Engineer: The target is bacterial small ribosomal subunit protein bS6: MPIYESIFVCPPDLSTEELEELARKFEKIITQGQGKVISCNKLGRRKLGYEIKGYKEGFMYCLNFNSPPTLIAELEKNYRVTDKVIRHLIVKVDKKKLKEEKATSEESKDEEGKESPTSDV

The starting nanobody, numbered sequentially along its chain, is: QVQLVESGGGSVQAGGSLRLSCAASGYTDSIIATAWFRQAPGKGDERVAVIYPDFGYTNYADSVKGRFTISQDNAKNTVYLQMNSLKPEDTALYYCASLTRTSPDGTYDNWGQGTQVTVSS

Co-folded model of the target and the binder:
């Protein structure tokens, strides 16, 4: 299963209880989608690189997890519909693979990366 | 389009230090994350460090925490990897990669050619 890293940012005026509830919600979405949470790091209140939705700061979390790629759309949707998430990002940690690295494994092709199908040729 | 060029690799004895550079050119304003990957002989690729400048956040693989530091210069066109307390197992071809706003699936979409680091015992 691929490894993903996700950052989400919440308004700086949320309570500790609200922040914990959001983190638990997203962890649950991951586990219910057959993912495994590796870590959930509370990064604290941080300045943003630029203002977002009227905020110059926010509480930031970083989730690291394994999951099927199909979970990512569900997590993305949940970030988008949650008003208390003012910014998010999901990054695939592994190098993009279009074919298996070893002869002993099968892997469905992933023909359409952002880059042209490369190393599989 | 973003082009990445690594430099700073070489040979060093265990316990030594090296600093790698990843110089970006082209549409560098589109970059939202830059990472260093390495490929050791007989092993797959490992993301060793990542920087998210707009989030003010960096992260590291457990194997390099406390020894490696990723940073970005004032112009934001060069990302560095300071490697201290090097071990023979750090021997690898090191690549930088960038994630741009145009990558909707969170996959790194630009890759450098790599620079060799060799650590002798």
């Amino acid at each position: 299963m691929p490894i993903y890293e996700s950052i989400f940012v919440c308004p700086p005026d949320l309570s500790t209880e609200e922040l914990e509830e959001l983190a638990r919600k997203f962890e649950k979405i991951i586990t219910q989608g057959q993912g495994k949470v590796i870590s959930c790091n509370k990064l604290g209140r941080r300045k943003l690189g630029y203002e977002i939705k009227g905020y110059k700061e926010g509480f930031m979390y970083c989730l690291n997890f394994n999951s099927p790629p199909t979970l990512i759309a569900e997590l993305e949707k949940n970030y988008r519909v949650t008003d208390k998430v003012i910014r998010h990002l999901i990054v695939k940690v592994d190098k993009k693979k279009l074919k298996e690295e070893k002869a002993t494994s099968e892997e469905s092709k992933d023909e359409e990366g952002k880059e042209s199908p490369t190393s599989d040729v | 389009q973003v082009q990445l060029v690594e430099s700073g690799g070489g040979s060093v004895q265990a316990g030594g230090s090296l600093r790698l550079s990843c110089a970006a050119s082209g549409y560098t304003d589109s970059i939202i994350a830059t990472a260093w990957f390495r490929q050791a002989p007989g092993k797959g690729d490992e993301r060793v460090a990542v920087i998210y400048p707009d989030f003010g956040y960096t992260n590291y693989a457990d194997s390099v925490k406390g020894r490696f530091t990723i940073s970005q210069d004032n112009a934001k066109n060069t990302v560095y990897l300071q490697m201290n307390s090097l071990k023979p197992e750090d021997t690898a071809l090191y690549y930088c990669a960038s994630l741009t706003r145009t990558s909707p699936d969170g996959t790194y979409d630009n890759w450098g050619q790599g620079t060799q680091v060799t650590v002798s015992s």

Analyst: All structures and outcomes here are computed predictions, untested by experiment.

Engineer: What does lysine in place of the binder's Tyr57, in CDR2, do?

Analyst: The design ranks far lower. Tyrosine lies against the target's Ile7, Leu43 and Cys62, while lysine reaches Leu43, Arg46 and Met60. The pose shifts, and binder Asp54 loses its bonds to target Gly49 and Arg87. A positive charge probably suits neither this greasy patch nor Arg46.

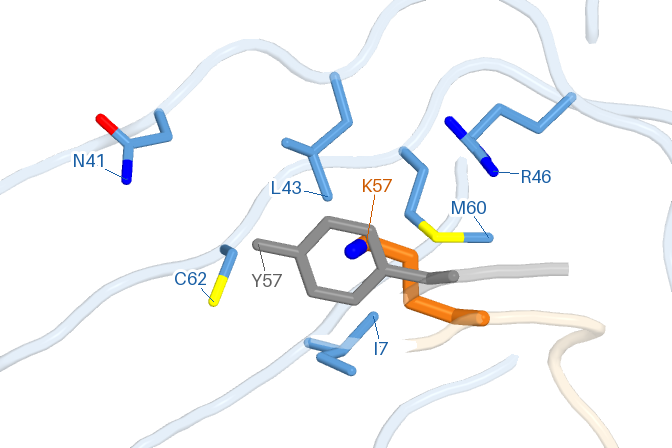
Lysine in place of Tyr57 near Ile7, Leu43 and Arg46, with the old side chain gray, the new orange and target residues blue. In every panel, a dashed line is a polar contact in that particular model; the text goes by what most predictions agree on, which may be fewer bonds.

Engineer: And glycine in place of Tyr52 in CDR2, with lysine in place of Pro104 in CDR3?

Analyst: Predicted binding is greatly reduced, and no reliable pose emerges. Tyr52 hydrogen-bonds to the target's Glu5 and covers Ile7, Leu89 and Val91, whereas Pro104 has no lasting contact. Losing the ring is the likelier cause, though proline may help shape its loop.

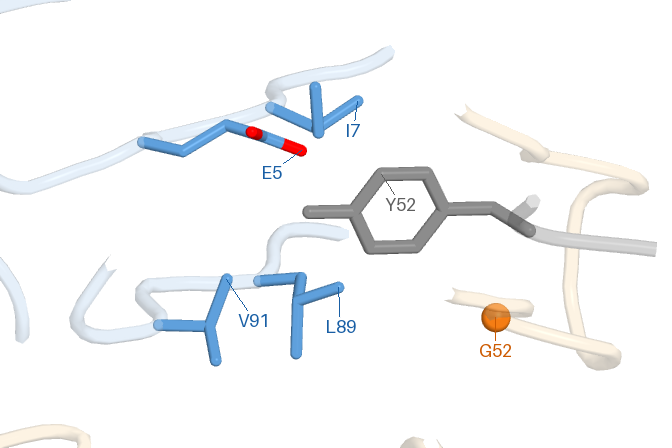
Glycine in place of Tyr52, with target Glu5, Ile7, Leu89 and Val91.

Engineer: What about tryptophan in place of Phe55, also in CDR2, and valine in place of Tyr57?

Analyst: It ranks about level, so the starting design remains the reference. Tryptophan keeps the target's Ile7, Val9, Arg87 and Leu89, trading Met60 for His88, and valine holds Ile7 and Leu43. The pose moves and binder Asp54 loses bonds, but the retained hydrophobic cover may suffice.

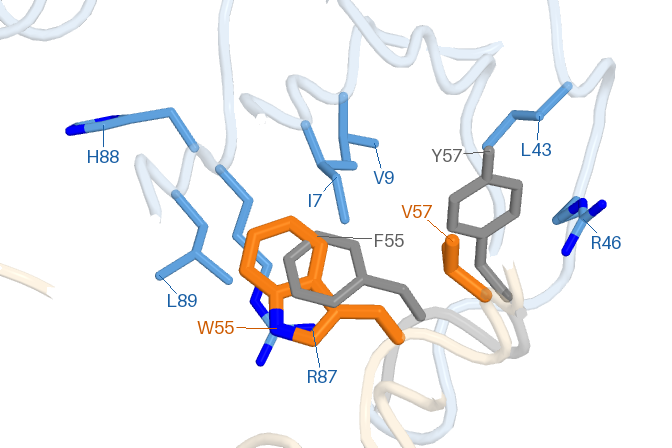
Tryptophan in place of Phe55 and valine in place of Tyr57, with target Ile7, Val9, Leu43 and Leu89.

Engineer: Suppose we put glutamate in place of both Asp54 in CDR2 and Thr107 in CDR3?

Analyst: Predicted binding improves, and both swaps enter the reference. Glu54 keeps the salt bridge to target Arg87 and the backbone bond to Gly49, adding one to Tyr50. Where threonine only grazes target Lys92, Glu107 forms a salt bridge. Either swap could account for the gain.

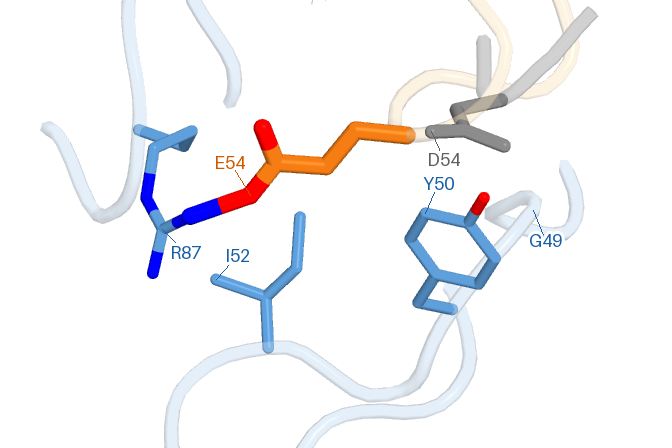
Glutamate in place of Asp54, with target Gly49, Tyr50 and Arg87.

Engineer: How about aspartate in place of Glu54, with methionine in place of Asn59 in CDR2?

Analyst: That design is predicted to bind much worse. The shorter aspartate gives up the backbone bond to target Tyr50 and the packing against Arg87. Methionine loses asparagine's hydrogen bond to target Glu5 and makes only glancing contacts. Both losses may count.

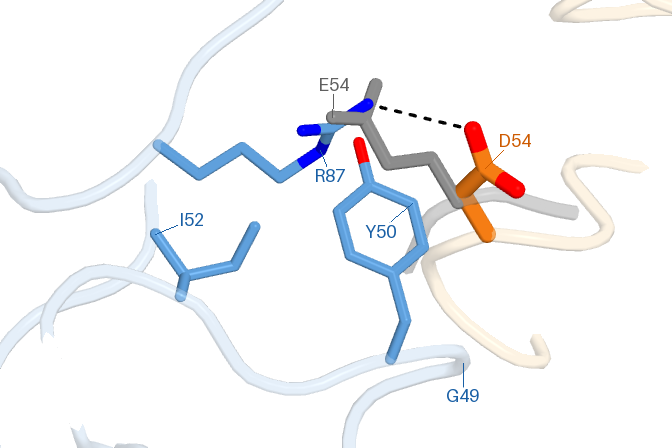
Aspartate in place of Glu54, with target Gly49, Tyr50 and Arg87.

Engineer: And glutamine in place of Asn59, alone?

Analyst: It ranks lower. Both amides hydrogen-bond to the target's Glu5, so the contacts don't explain the drop.

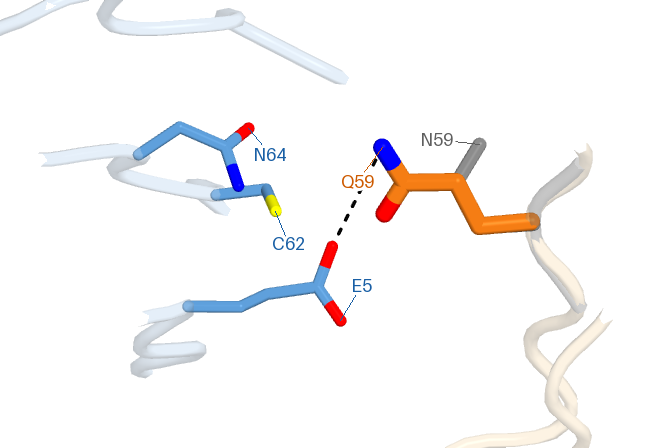
Glutamine in place of Asn59 near target Glu5, Cys62 and Asn64, with the old binder laid onto the new pose.

Engineer: What happens with asparagine in place of Pro53, in CDR2?

Analyst: Predicted binding is sharply reduced. Proline rests against target Tyr50, while asparagine finds no stable partner, and binder Phe55 loses target His88. New hydrogen bonds elsewhere don't compensate. Proline's rigid ring may hold this loop in shape.

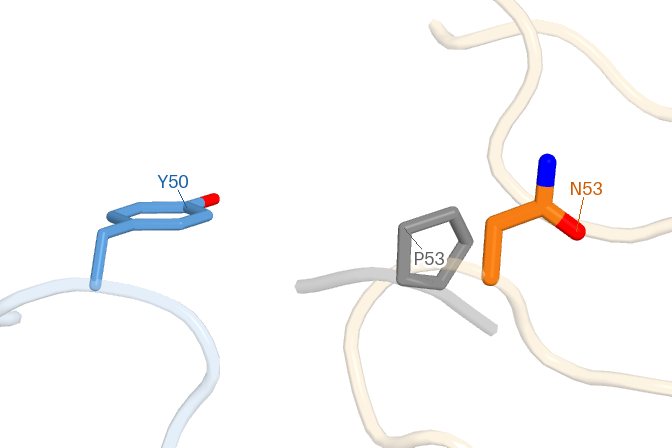
Asparagine in place of Pro53, with target Tyr50.

Engineer: In CDR3, what about leucine in place of Gly106 and proline in place of Tyr108?

Analyst: The pair ranks below the reference. Leucine keeps glycine's backbone bond to target Lys92 and adds packing on Tyr4, Ile90 and Val91. Proline abandons tyrosine's contact with Val91 and merely brushes Lys92. That loss, or a constrained backbone, may outweigh the added packing.

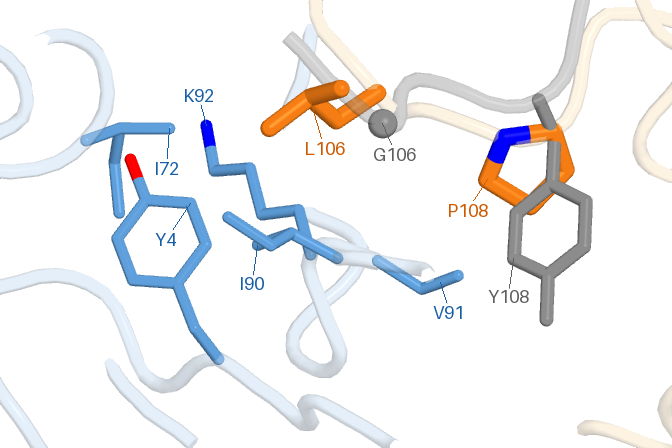
Leucine in place of Gly106 and proline in place of Tyr108, with target Tyr4, Ile90, Val91 and Lys92.

Engineer: And alanine in place of Phe55, with isoleucine in place of Tyr57?

Analyst: This one ranks far lower, and the pose shifts. Isoleucine preserves tyrosine's contacts, but alanine reaches only target Met60, giving up Ile7, Val9, Arg87, His88 and Leu89. That points to the missing phenyl ring as the main cost.

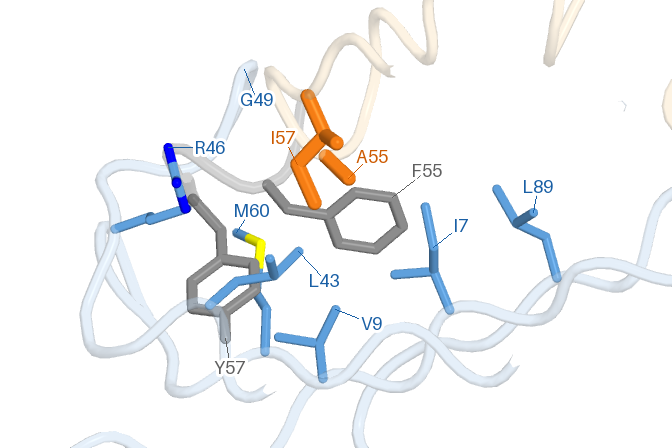
Alanine in place of Phe55 and isoleucine in place of Tyr57, with target Ile7, Val9, Met60 and Leu89.

Engineer: What of leucine in place of Ile32 in CDR1, and asparagine in place of Asp105 in CDR3?

Analyst: The design is predicted to bind better and becomes the reference. Leucine meets target Leu89 as isoleucine does, and binder Leu99 moves from Val91 to Leu89. Asparagine settles against target Ile72, which aspartate only skims. A neutral residue may suit that hydrophobic neighbor, though neither swap is isolated.

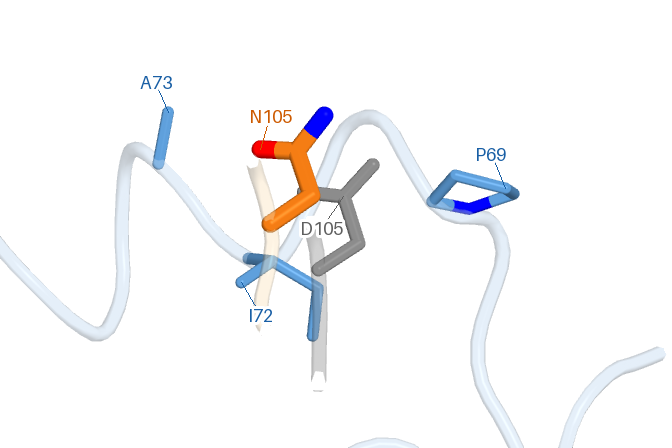
Asparagine in place of Asp105, with target Pro69, Ile72 and Ala73.

Engineer: How does leucine in place of Tyr57 fare with glutamine in place of Asn59?

Analyst: Predicted binding is essentially unchanged, and the reference stays. In a shifted pose, leucine keeps target Ile7 and Leu43 but loses Met60, and glutamine makes no hydrogen bond to Glu5. The contacts don't show why glutamine is tolerated here but not alone.

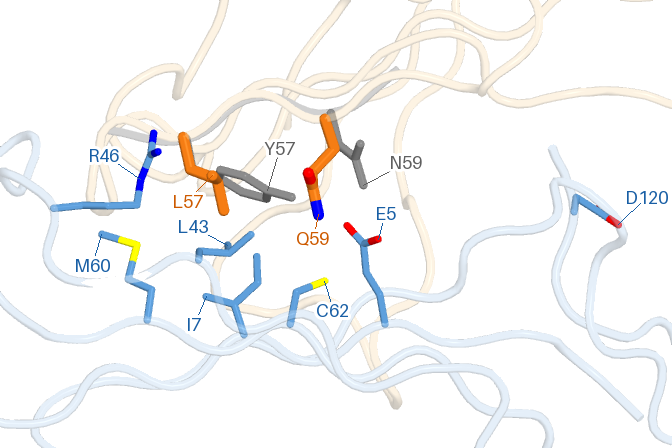
Leucine in place of Tyr57 and glutamine in place of Asn59, with target Glu5, Ile7, Leu43 and Met60.

Engineer: And tyrosine in place of Gly106?

Analyst: It ranks higher and is carried forward. The backbone bond to target Lys92 survives a shift in pose, while the new side chain lies against Ile72, Glu76 and Ile90 and hydrogen-bonds to Glu76. Binder Leu99 also regains target Val91. A ring with a polar tip seems well matched to this mixed surface between helix and strand.

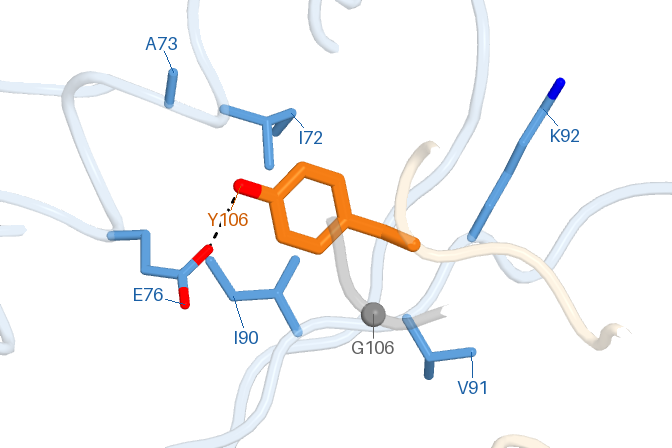
Tyrosine in place of Gly106, with target Ile72, Glu76, Ile90 and Lys92.

Engineer: What about aspartate in place of Glu54, with arginine in place of Glu107?

Analyst: Predicted binding is reduced. The pose moves, and aspartate loses the salt bridge to target Arg87 and the backbone bond to Tyr50. Arginine replaces the salt bridge to target Lys92 with a like charge nearby, which is probably repulsive. Their separate costs are unknown.

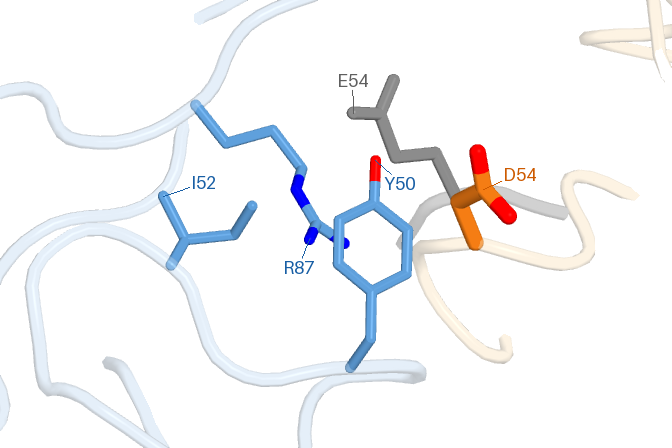
Aspartate in place of Glu54, with target Tyr50, Ile52 and Arg87.

Engineer: And tryptophan in place of Phe55, with glutamine in place of Tyr57?

Analyst: That ranks lower. Tryptophan misses target Val9 and His88. Glutamine hydrogen-bonds to Arg46 but leaves Ile7, Met60 and Cys62, and binder Glu54 loses its bond to target Gly49. Since tryptophan is tolerated alongside valine, the polar residue at 57 is the likelier problem.

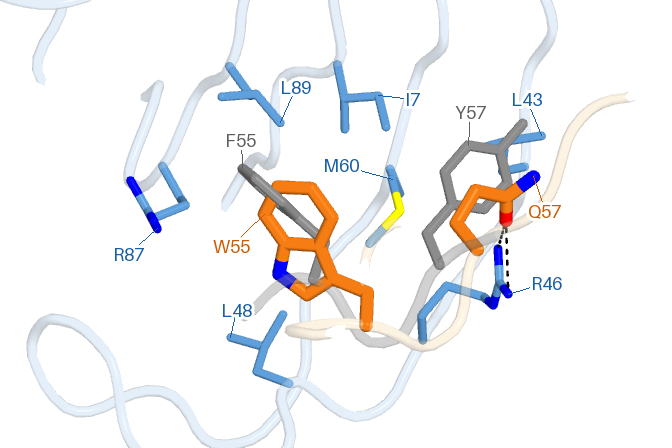
Tryptophan in place of Phe55 and glutamine in place of Tyr57, with target Ile7, Leu43, Arg46 and Leu89.

Engineer: Suppose we put threonine in place of Pro53 and glycine in place of Tyr106?

Analyst: The design falls far below the reference. The pose shifts, and threonine loses proline's light contact with target Gly49 and Tyr50. Glycine retains only the backbone bond to Lys92, surrendering Ile72, Glu76 and Ile90. Both swaps probably contribute.

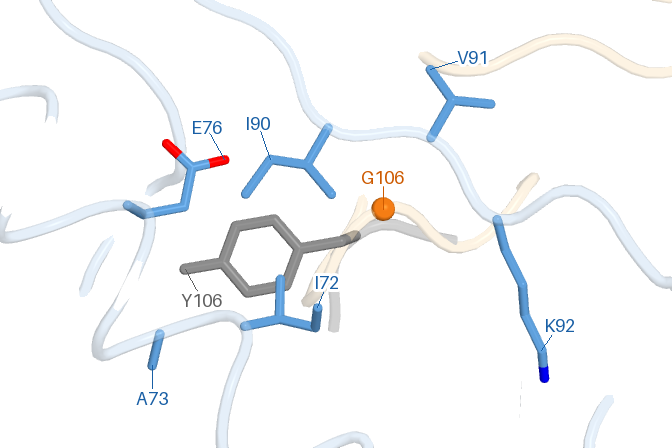
Glycine in place of Tyr106, with target Ile72, Glu76, Ile90 and Lys92.

Engineer: What about valine in place of Pro53 and arginine in place of Tyr106?

Analyst: It is predicted to bind much worse. Valine packs against target Tyr50, and arginine forms a salt bridge with Glu76 and touches Ile90 and Val91, though it loses Ile72. These contacts hardly explain so large a drop, but every design lacking Pro53 fares poorly, which suggests that loop shape matters.

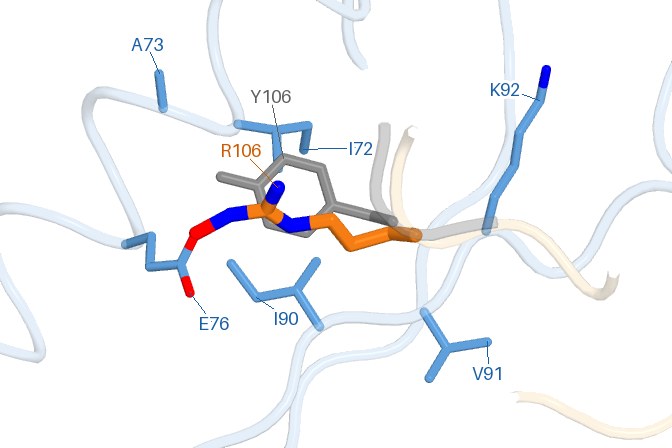
Arginine in place of Tyr106, with target Ile72, Glu76, Ile90 and Val91.

Engineer: And valine in place of Glu54, with tyrosine in place of Asn110 in CDR3?

Analyst: It ranks about the same, so neither swap is kept. In a shifted pose, valine loses the salt bridge to target Arg87 and the backbone bond to Tyr50, yet still packs against both and Ile52. Asn110 has no regular contact, and tyrosine just grazes the target's Glu107. Packing may matter more than charge at 54.

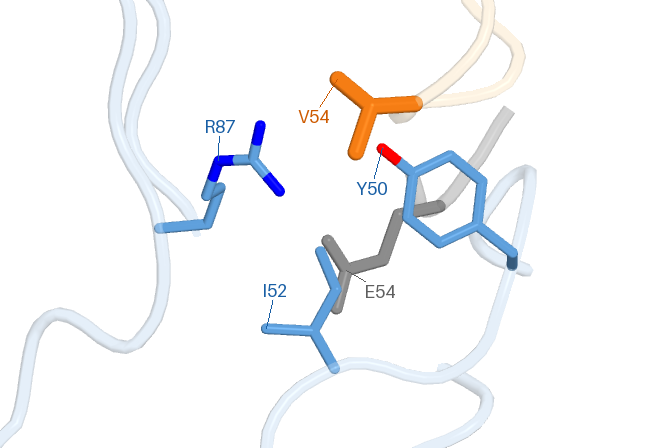
Valine in place of Glu54, with target Tyr50, Ile52 and Arg87.

Engineer: Which design is best overall?

Analyst: The one carrying Leu32, Glu54, Asn105, Tyr106 and Glu107, which ranks far above the start and has a confidently predicted interface: QVQLVESGGGSVQAGGSLRLSCAASGYTDSILATAWFRQAPGKGDERVAVIYPEFGYTNYADSVKGRFTISQDNAKNTVYLQMNSLKPEDTALYYCASLTRTSPNYEYDNWGQGTQVTVSS

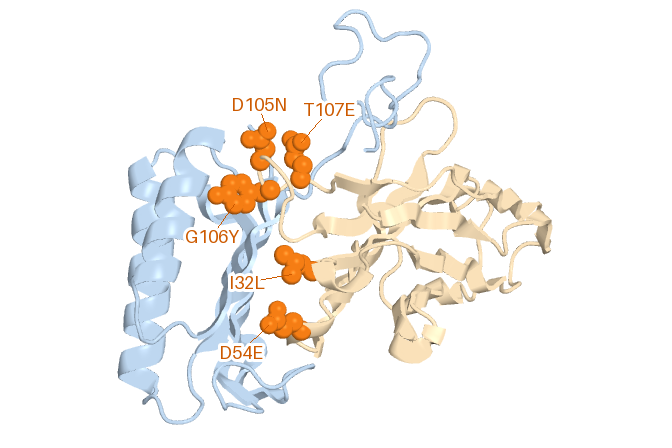
The final complex, with the target pale blue, the binder pale orange and side chains that differ from the start as orange spheres.

Engineer: So what does this target want from a binder?

Analyst: The predictions favor hydrophobic cover over its strands, around Ile7, Val9, Leu43, Leu89 and Val91. The binder supplies this with Tyr52, a large aromatic at 55, and tyrosine or a nonpolar side chain at 57, supported by Leu32, Leu99 and Tyr108. Pro53 appears to shape CDR2, and position 54 takes glutamate or possibly valine.

Around that core, they favor binder Asn59 and framework Arg47 facing target Glu5, Tyr106 spanning Ile72, Glu76 and Ile90, and an acid at 107 facing Lys92. They argue against replacing Pro53, stripping the rings from 52 or 55, putting lysine or glutamine at 57, or placing a positive charge at 107, though several of these lessons rest on paired swaps.